Side-chain replacements in a nanobody against a bacterial Aha1-like protein

A tryptophan set in a helix was the most distinctive residue of this site, a surface of helices, strands and loops bearing several aromatic side chains. The target was a bacterial Activator of Hsp90 ATPase homologue 1/2-like C-terminal domain-containing protein, and the binder was a 123-residue nanobody.

Target sequence: MSPVPDRIEKKVLLRAPLAKVWLAVSDARQFGTWFGVEFDGPFVAGARMKGRIVPTKVDPEVAASQEPYTGKPFDFMIDRIEPQRLFSFRWHPFAVDPNVDYSSEVPTLVTFELEEVEGGTHLTITESGFDKIPLERRAKAFTMNEGGWSAQAKLIEKYVTHGA

Starting nanobody: QVQLVESGGGLVQAGGSLRLSCAASGATSIINQMTWFRQAPGKEREFVAAVIVSDGRITYLPSVKGRFTISRDNAKNTVYLQMSSLKPEDTAVYYCGGFQLNGYYVFVGKRYWGQGTQVTVSS

This is the structural model for those sequences.
Amino acid sequence: MSPVPDRIEKKVLLRAPLAKVWLAVSDARQFGTWFGVEFDGPFVAGARMKGRIVPTKVDPEVAASQEPYTGKPFDFMIDRIEPQRLFSFRWHPFAVDPNVDYSSEVPTLVTFELEEVEGGTHLTITESGFDKIPLERRAKAFTMNEGGWSAQAKLIEKYVTHGA
Amino acid sequence: QVQLVESGGGLVQAGGSLRLSCAASGATSIINQMTWFRQAPGKEREFVAAVIVSDGRITYLPSVKGRFTISRDNAKNTVYLQMSSLKPEDTAVYYCGGFQLNGYYVFVGKRYWGQGTQVTVSS
Repeated sequence: MSPVPDRIEKKVLLRAPLAKVWLAVSDARQFGTWFGVEFDGPFVAGARMKGRIVPTKVDPEVAASQEPYTGKPFDFMIDRIEPQRLFSFRWHPFAVDPNVDYSSEVPTLVTFELEEVEGGTHLTITESGFDKIPLERRAKAFTMNEGGWSAQAKLIEKYVTHGA
Repeated sequence: QVQLVESGGGLVQAGGSLRLSCAASGATSIINQMTWFRQAPGKEREFVAAVIVSDGRITYLPSVKGRFTISRDNAKNTVYLQMSSLKPEDTAVYYCGGFQLNGYYVFVGKRYWGQGTQVTVSS
């Protein structure tokens, strides 16, 4: 059994105004455009948001890897929405087996924090609570989601710096 | 550290067949999808076929469905693409991809690519 950190943290400087980055992570249509989901409605604090996979519009290689899953349901629980500062949600990391009901596990918390800085917006993405994931899958869930957030940070960057 | 090595490309006449292989090695347990892509000169990389590691489910690009067959040999960690009824439009470099998907299959993780193998279909 190897030690697993309790949380993932990714920091990135986005060369885009605070308000633009805020909408990219807090507006359901914009979030879905880079993430690869079409949500059924706007994000509401405390609500379970449902949608379906629609491959990302910002990276054709990522879109191609998502293509086999087009139309499959997606959902997560919105936690907090603090305008231009913090957006958070809860989900189950590495929940990829369709025959497993992950709902009995304690979800992890994902938080997007924004800070206006010289040259753009500093985005900090964290996912915490891995110490509550069942021990037999904890390390794999951490490793898979750590790689996932590294990739998602690049999609967010492409989205907010792309001319449009 | 996942390594993907493709083989089986070449020159073939229209209507002919080829079988591509992709051998995966290294830390393959983090890969939950094996996928074939292709890229023709001046075009974007295009999805061709995928297999889900856990249950063997298969998806095809509509234009190759019925002509191409993806399969997987779990014991050898090898994925195959049997191509038949080949057309000049199938000419491309074919890449094997090994992908980590998460978050109900949408959350993109690490992507590993092979070096590619050239397929040329002459008329």

All structures and binding changes described here were predicted by computation, and none was observed experimentally. Numbering ran sequentially along each chain, without an antibody scheme. Every replacement was made in the nanobody and judged against the parent, the best design up to that point.

Trial 1. Phe107→Met changed CDR3 of the starting design, which could not be placed reliably on the target, so the phenylalanine had no assignable contacts. The replacement was predicted to boost binding and was kept. Met107 lay against the target's Phe35, Trp91, Gly148, Trp149 and Gln152. A slender, flexible side chain probably fitted this aromatic pocket better than a rigid ring.

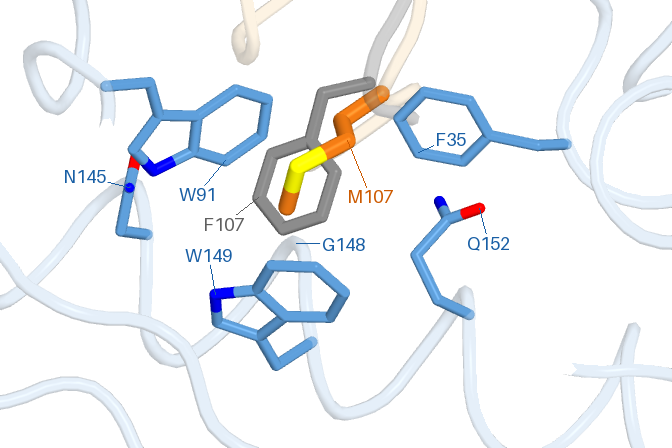
Phe107→Met, with the old side chain in gray, the new in orange, and target residues including Phe35, Trp91 and Trp149 in blue. Each close-up shows one of several predicted models, with close polar atoms joined by dashes; the discussion ignores those that don't recur across predictions.

Trial 2. Tyr104→Asn removed a CDR3 ring that touched the target's Phe74, Trp91 and Ala95 and hydrogen-bonded to its His92 backbone. Predicted binding was essentially unchanged, and the parent stayed. Asparagine retained only the Phe74 contact, suggesting that the others added little in this design.

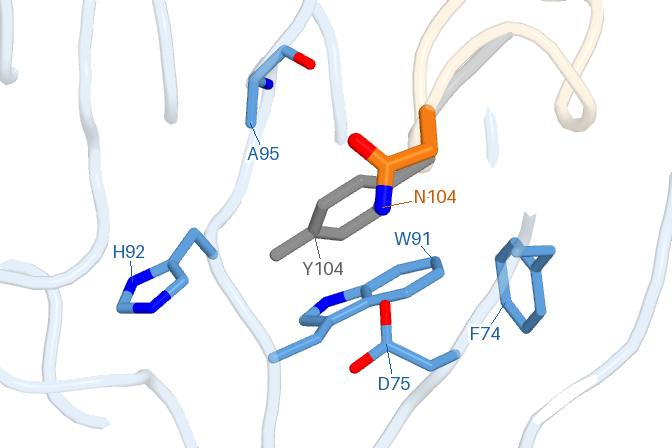
Tyr104→Asn beside target Phe74, Trp91, His92 and Ala95.

Trial 3. Ser54→Gly + Gly109→Asn altered a CDR2 serine that grazed target Pro98 and a CDR3 glycine with no stable contact. The pair was predicted to be helpful, and both were carried forward. Gly54 had no steady partner, whereas Asn109 hydrogen-bonded to the target backbone at Met144 and Gly148. Other contacts appeared too, including a bond from nanobody Gln33 to target Tyr69. The asparagine's bonds offered a plausible explanation, but the two replacements were not separated.

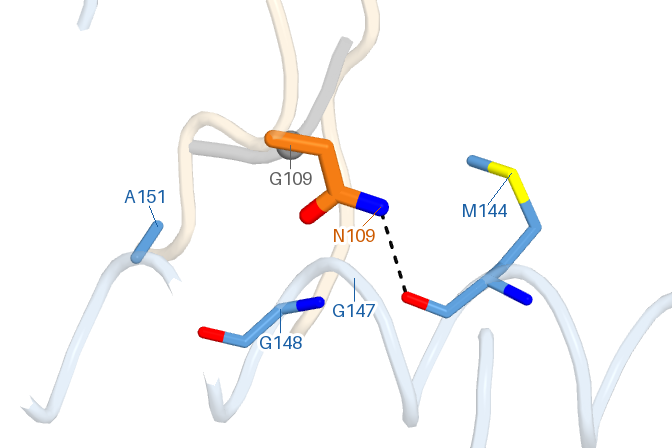
Gly109→Asn beside target Met144, Gly147 and Gly148.

Trial 4. Asn102→Arg replaced a CDR3 residue that rested on the target's Phe94 and Met144, hydrogen-bonding to both backbones and to Asn145. By the model, this variant was far less likely to bind, and it was dropped. No reliable complex remained to inspect, though arginine may simply have been too long for the space between loop and helix.

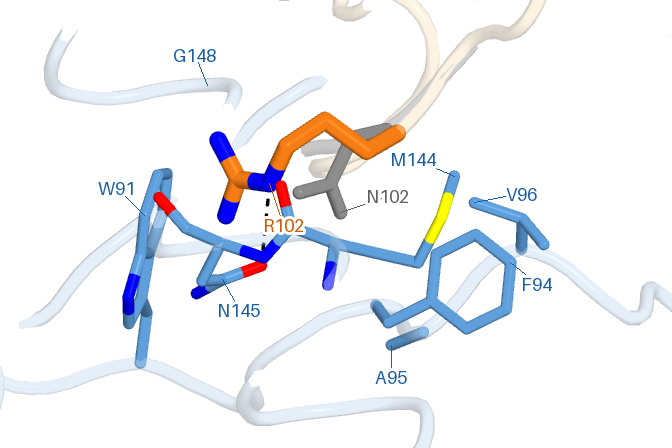
Asn102→Arg with target Phe94, Met144 and Asn145.

Trial 5. Tyr104→Met revisited the ring lying against target Phe74, Trp91 and Ala95. The change was predicted to be harmless but offered no gain, so the parent stood. Methionine touched only Phe74, just as asparagine had, which again implied that the ring was dispensable at this stage.

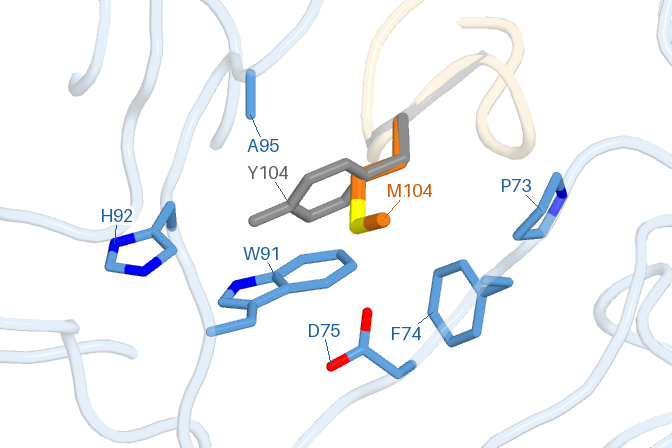
Tyr104→Met near target Phe74, Trp91 and Ala95.

Trial 6. Ile52→Phe enlarged a CDR2 side chain that leaned on target Tyr69. The variant was predicted to bind more tightly and became the parent. Phe52 rested on target Val96 instead. Its greater reach presumably let it cover a hydrophobic spot on a different loop.

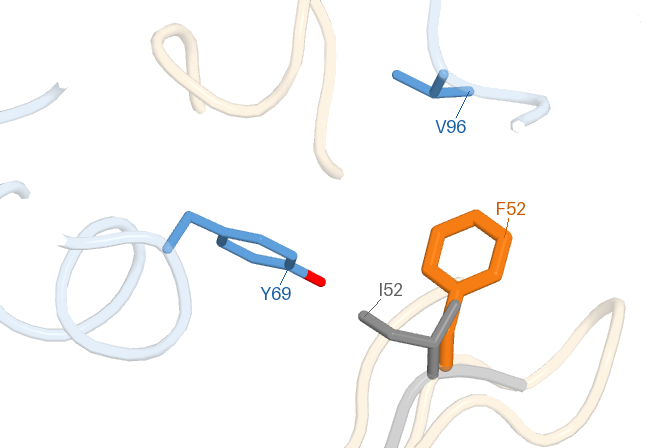
Ile52→Phe with target Tyr69 and Val96.

Trial 7. Val106→Asn changed a CDR3 valine that sat among the target's Phe35, Gly36, Val37, Ile53 and Phe74, with its backbone bonded to Gln66. The predicted effect was strongly negative, and valine stayed. Asparagine held the backbone bond but packed only against Phe35 and Ile53, while nanobody Tyr104 lost hold of target Ala95. Burying an amide in so greasy a patch was probably costly.

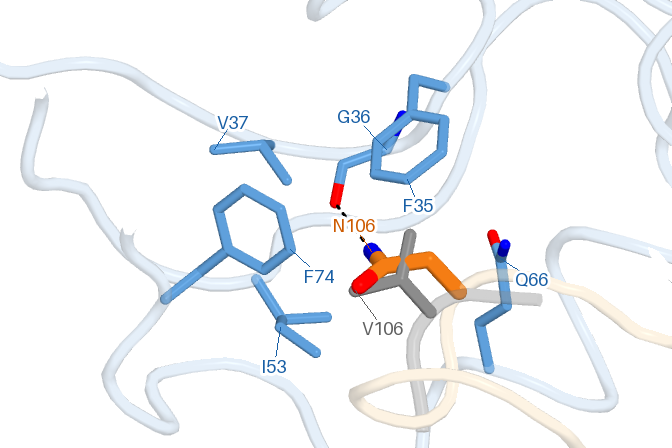
Val106→Asn among target Phe35, Val37, Ile53 and Phe74.

Trial 8. Phe99→Leu + Val106→Ile altered a CDR3 ring resting on target Ser65 and the same valine in its hydrophobic patch. Together they were predicted to diminish binding sharply, and neither was kept. Leu99 still touched Ser65, and Ile106 lost only target Gly36, but nanobody Val108 and Arg111 came away from target Val62. The fit along that helix may have shifted, although neither replacement could be blamed individually.

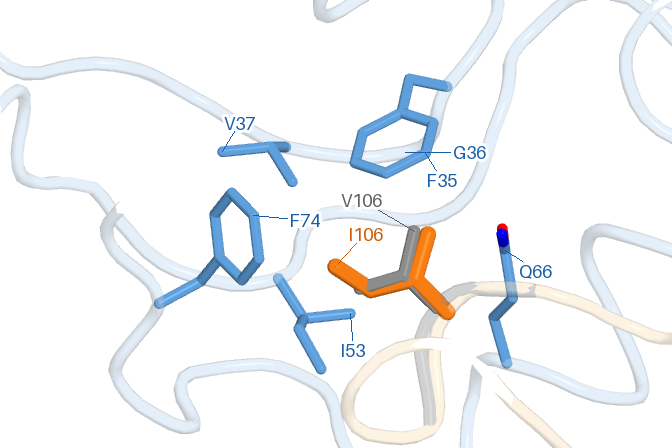
Val106→Ile among target Phe35, Gly36, Val37 and Ile53.

Trial 9. Asn102→Ser shortened the residue that bonded to target Phe94, Met144 and Asn145. The predicted effect was positive, making this the new parent. Serine kept only the packing and backbone bond with Met144. Contacts shifted elsewhere: nanobody Gln33 bonded to the target's Ser65 backbone, nanobody Thr59 met target Pro68, and nanobody Tyr104 traded target Trp91 for Lys72. Taken with the arginine result, this suggested that a small residue let the wider interface settle.

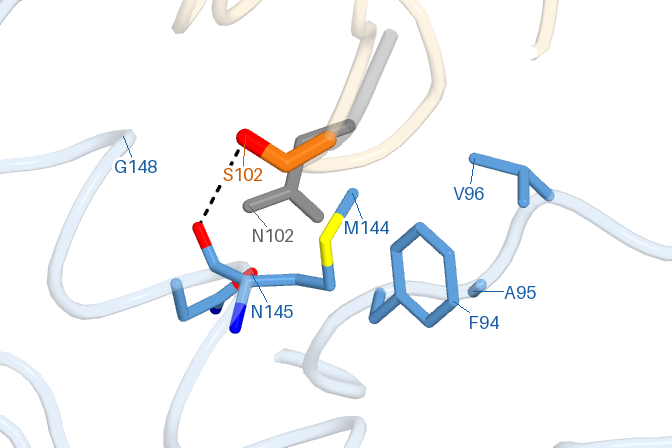
Asn102→Ser with target Phe94, Met144 and Asn145.

Trial 10. Asn109→Thr replaced the amide that bonded to the target backbone at Met144 and Gly148 and lay over Gly147. This design was predicted to bind much more weakly and was set aside. Threonine kept the Gly147 contact but made neither bond, and nanobody Ser102 lost its own bond to Met144. The short, branched side chain apparently could not reproduce the amide's reach and geometry.

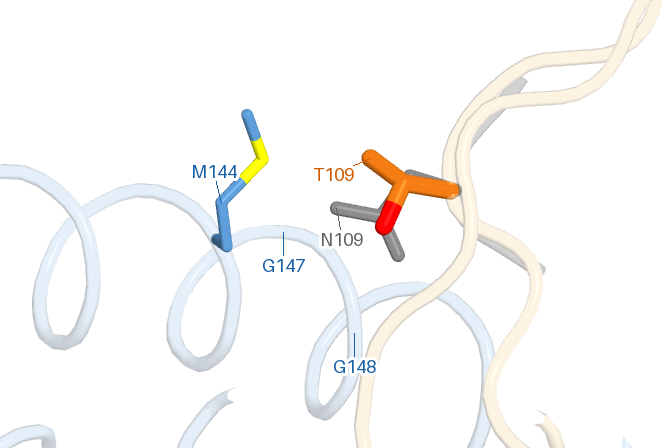
Asn109→Thr beside target Met144, Gly147 and Gly148.

Trial 11. Arg111→Ile removed the charge from a CDR3 residue lying against target Glu61 and Val62. The predicted effect was about neutral, and the parent was retained. Isoleucine touched the same two residues, so packing seemed to matter more here than positive charge.

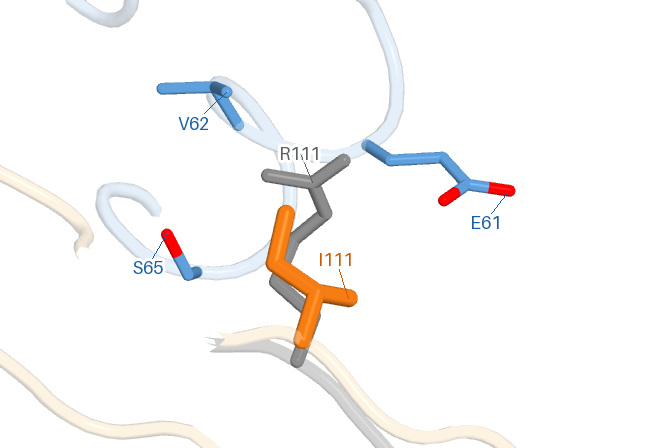
Arg111→Ile beside target Glu61 and Val62.

Trial 12. Tyr104→Asn was tried in the current parent, where the ring touched target Lys72 and Phe74 and bonded to the Pro73 backbone. The replacement was predicted to be harmful, so tyrosine remained. Asparagine again touched only Phe74, and nanobody Arg57 and Thr59 lost their contacts with target Pro98 and Pro68. The same change had been neutral in trial 2, so the intervening replacements had probably given the tyrosine a more useful role.

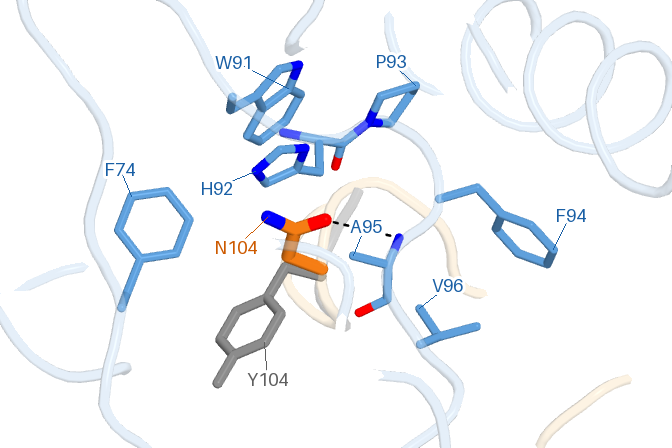
Tyr104→Asn near target Phe74, Trp91 and Ala95.

Trial 13. Phe52→Leu + Val106→Asn changed the ring on target Val96 and the valine against target Phe35 and Ile53. The model made this variant much less likely to bind, and it was discarded. Leu52 touched target Tyr69 in place of Val96, while Asn106 gained a bond to the Phe35 backbone but lost Ile53. Given trial 7, the asparagine could have been enough to explain the loss, leaving the leucine's share unknown.

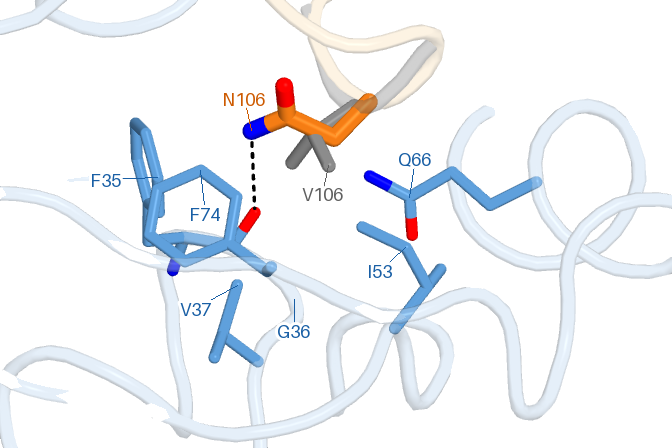
Val106→Asn with target Phe35, Ile53 and Gln66.

Trial 14. Leu101→Val + Asn109→Thr altered a CDR3 leucine on target Tyr69 and the amide bonded to target Met144 and Gly148. The pair was predicted to diminish binding and was not adopted. Val101 only brushed target Phe94 and Met144, and Thr109 again lacked both bonds. The loss was smaller than with threonine alone, hinting at some compensation by valine that the contacts did not explain.

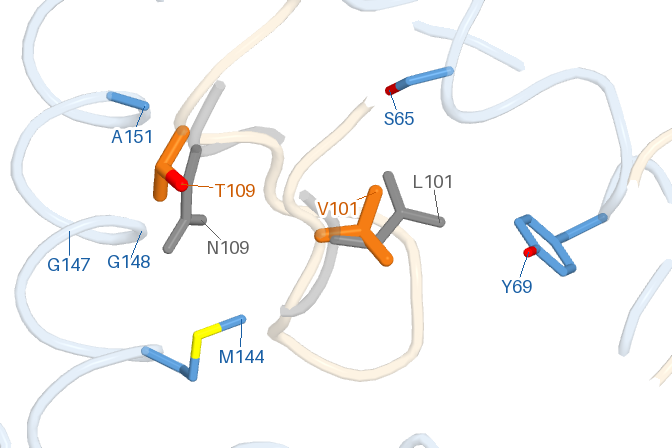
Leu101→Val + Asn109→Thr with target Tyr69, Met144, Gly147 and Gly148.

Trial 15. Phe99→Val shrank the side chain resting on target Ser65. Binding was predicted to be far weaker, and phenylalanine stayed. Valine still touched Ser65, but nanobody Arg45 lost its salt bridge to target Glu61, and CDR2 let go of target Val96 and Pro98. The ring's bulk may have braced the nanobody's orientation, an idea also consistent with the leucine in trial 8.

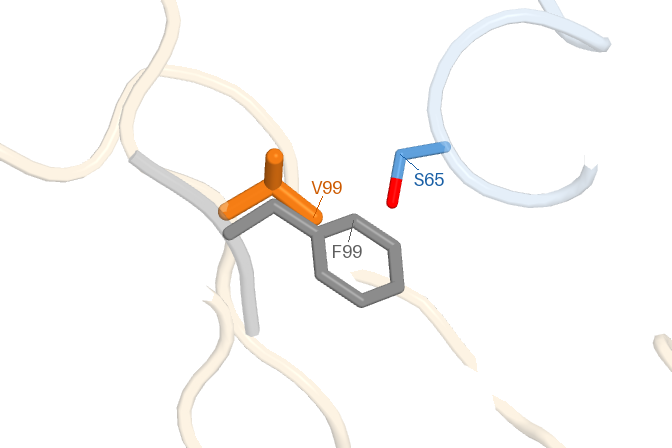
Phe99→Val beside target Ser65.

Trial 16. Arg111→Pro replaced the side chain lying along target Glu61 and Val62. It was predicted to be very harmful and was rejected. Proline scarcely reached Glu61, nanobody Asn109 lost both bonds to the target backbone, and nanobody Gln100 left target Met144. Proline's constrained backbone probably distorted CDR3 well beyond its own position.

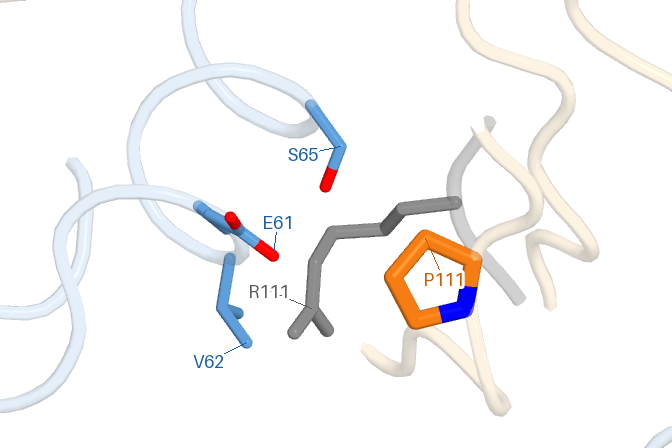
Arg111→Pro near target Glu61, Val62 and Ser65.

Trial 17. Asn109→Leu put a nonpolar side chain of similar shape in place of the amide bonded to target Met144 and Gly148. The predicted effect was large and negative, leaving the parent in place. Leucine covered Met144, Gly147 and Gly148 but made no hydrogen bonds to them. Together with threonine, it argued that this position depended on specific polar bonds that packing could not replace.

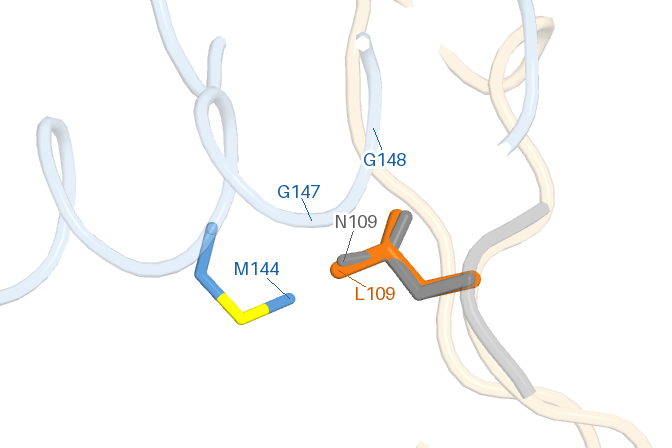
Asn109→Leu beside target Met144, Gly147 and Gly148.

Trial 18. Arg111→Asp reversed the charge of the residue against target Glu61 and Val62. The variant was predicted to bind far more weakly and was not kept. Aspartate lost the packing and placed a negative charge near Glu61. Since uncharged isoleucine had been tolerated, repulsion and lost packing were likelier causes than the missing positive charge.

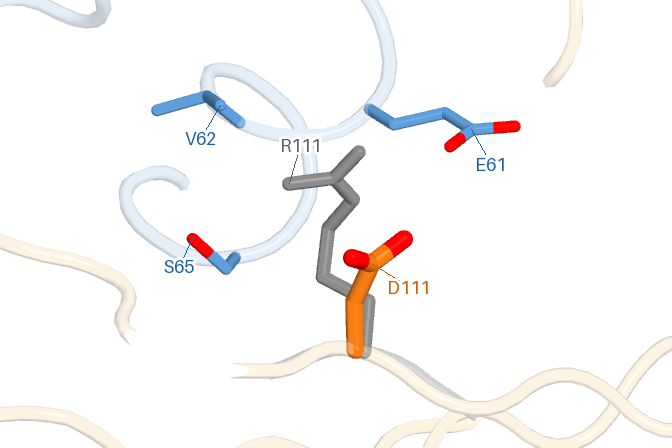
Arg111→Asp beside target Glu61 and Val62.

The best design was the one from trial 9, carrying Ile52→Phe + Ser54→Gly + Asn102→Ser + Phe107→Met + Gly109→Asn. It was predicted to bind far more tightly than the starting nanobody, and its interface was modelled with confidence.

Final nanobody: QVQLVESGGGLVQAGGSLRLSCAASGATSIINQMTWFRQAPGKEREFVAAVFVGDGRITYLPSVKGRFTISRDNAKNTVYLQMSSLKPEDTAVYYCGGFQLSGYYVMVNKRYWGQGTQVTVSS

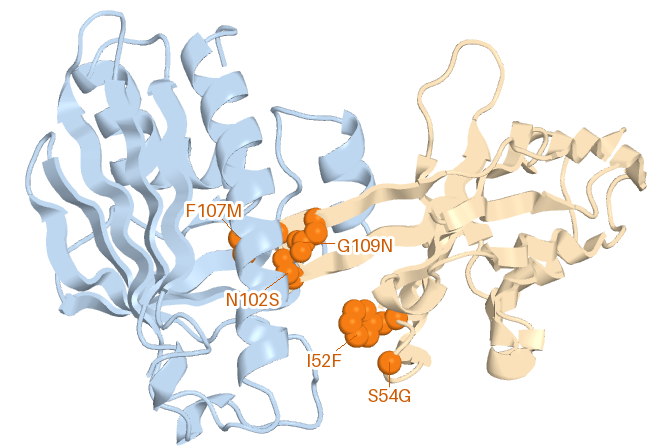
The whole final complex, with the target in pale blue, the nanobody in pale orange, and side chains that differ from the start as orange spheres.

The predictions favored a binder whose CDR3 combined fitted hydrophobic side chains with hydrogen bonds to the target backbone. On the nanobody, that meant a flexible methionine at 107 for the pocket formed by target Phe35, Trp91 and Trp149, and valine at 106 against target Phe35 and Ile53. Along the target helix bearing Met144 and Gly148, it meant asparagine at binder position 109 and a small serine at 102.

Around that core, the model preferred phenylalanine at binder positions 52 and 99, facing target Val96 and Ser65 respectively. Tyrosine at 104 showed an advantage only in the last parent, while 111 accepted either arginine or isoleucine against target Glu61 and Val62. The choices to avoid, by these predictions, were arginine at 102, a polar amide at 106, phenylalanine at 107, a smaller aliphatic residue at 99, threonine or leucine at 109, and proline or a negative charge at 111.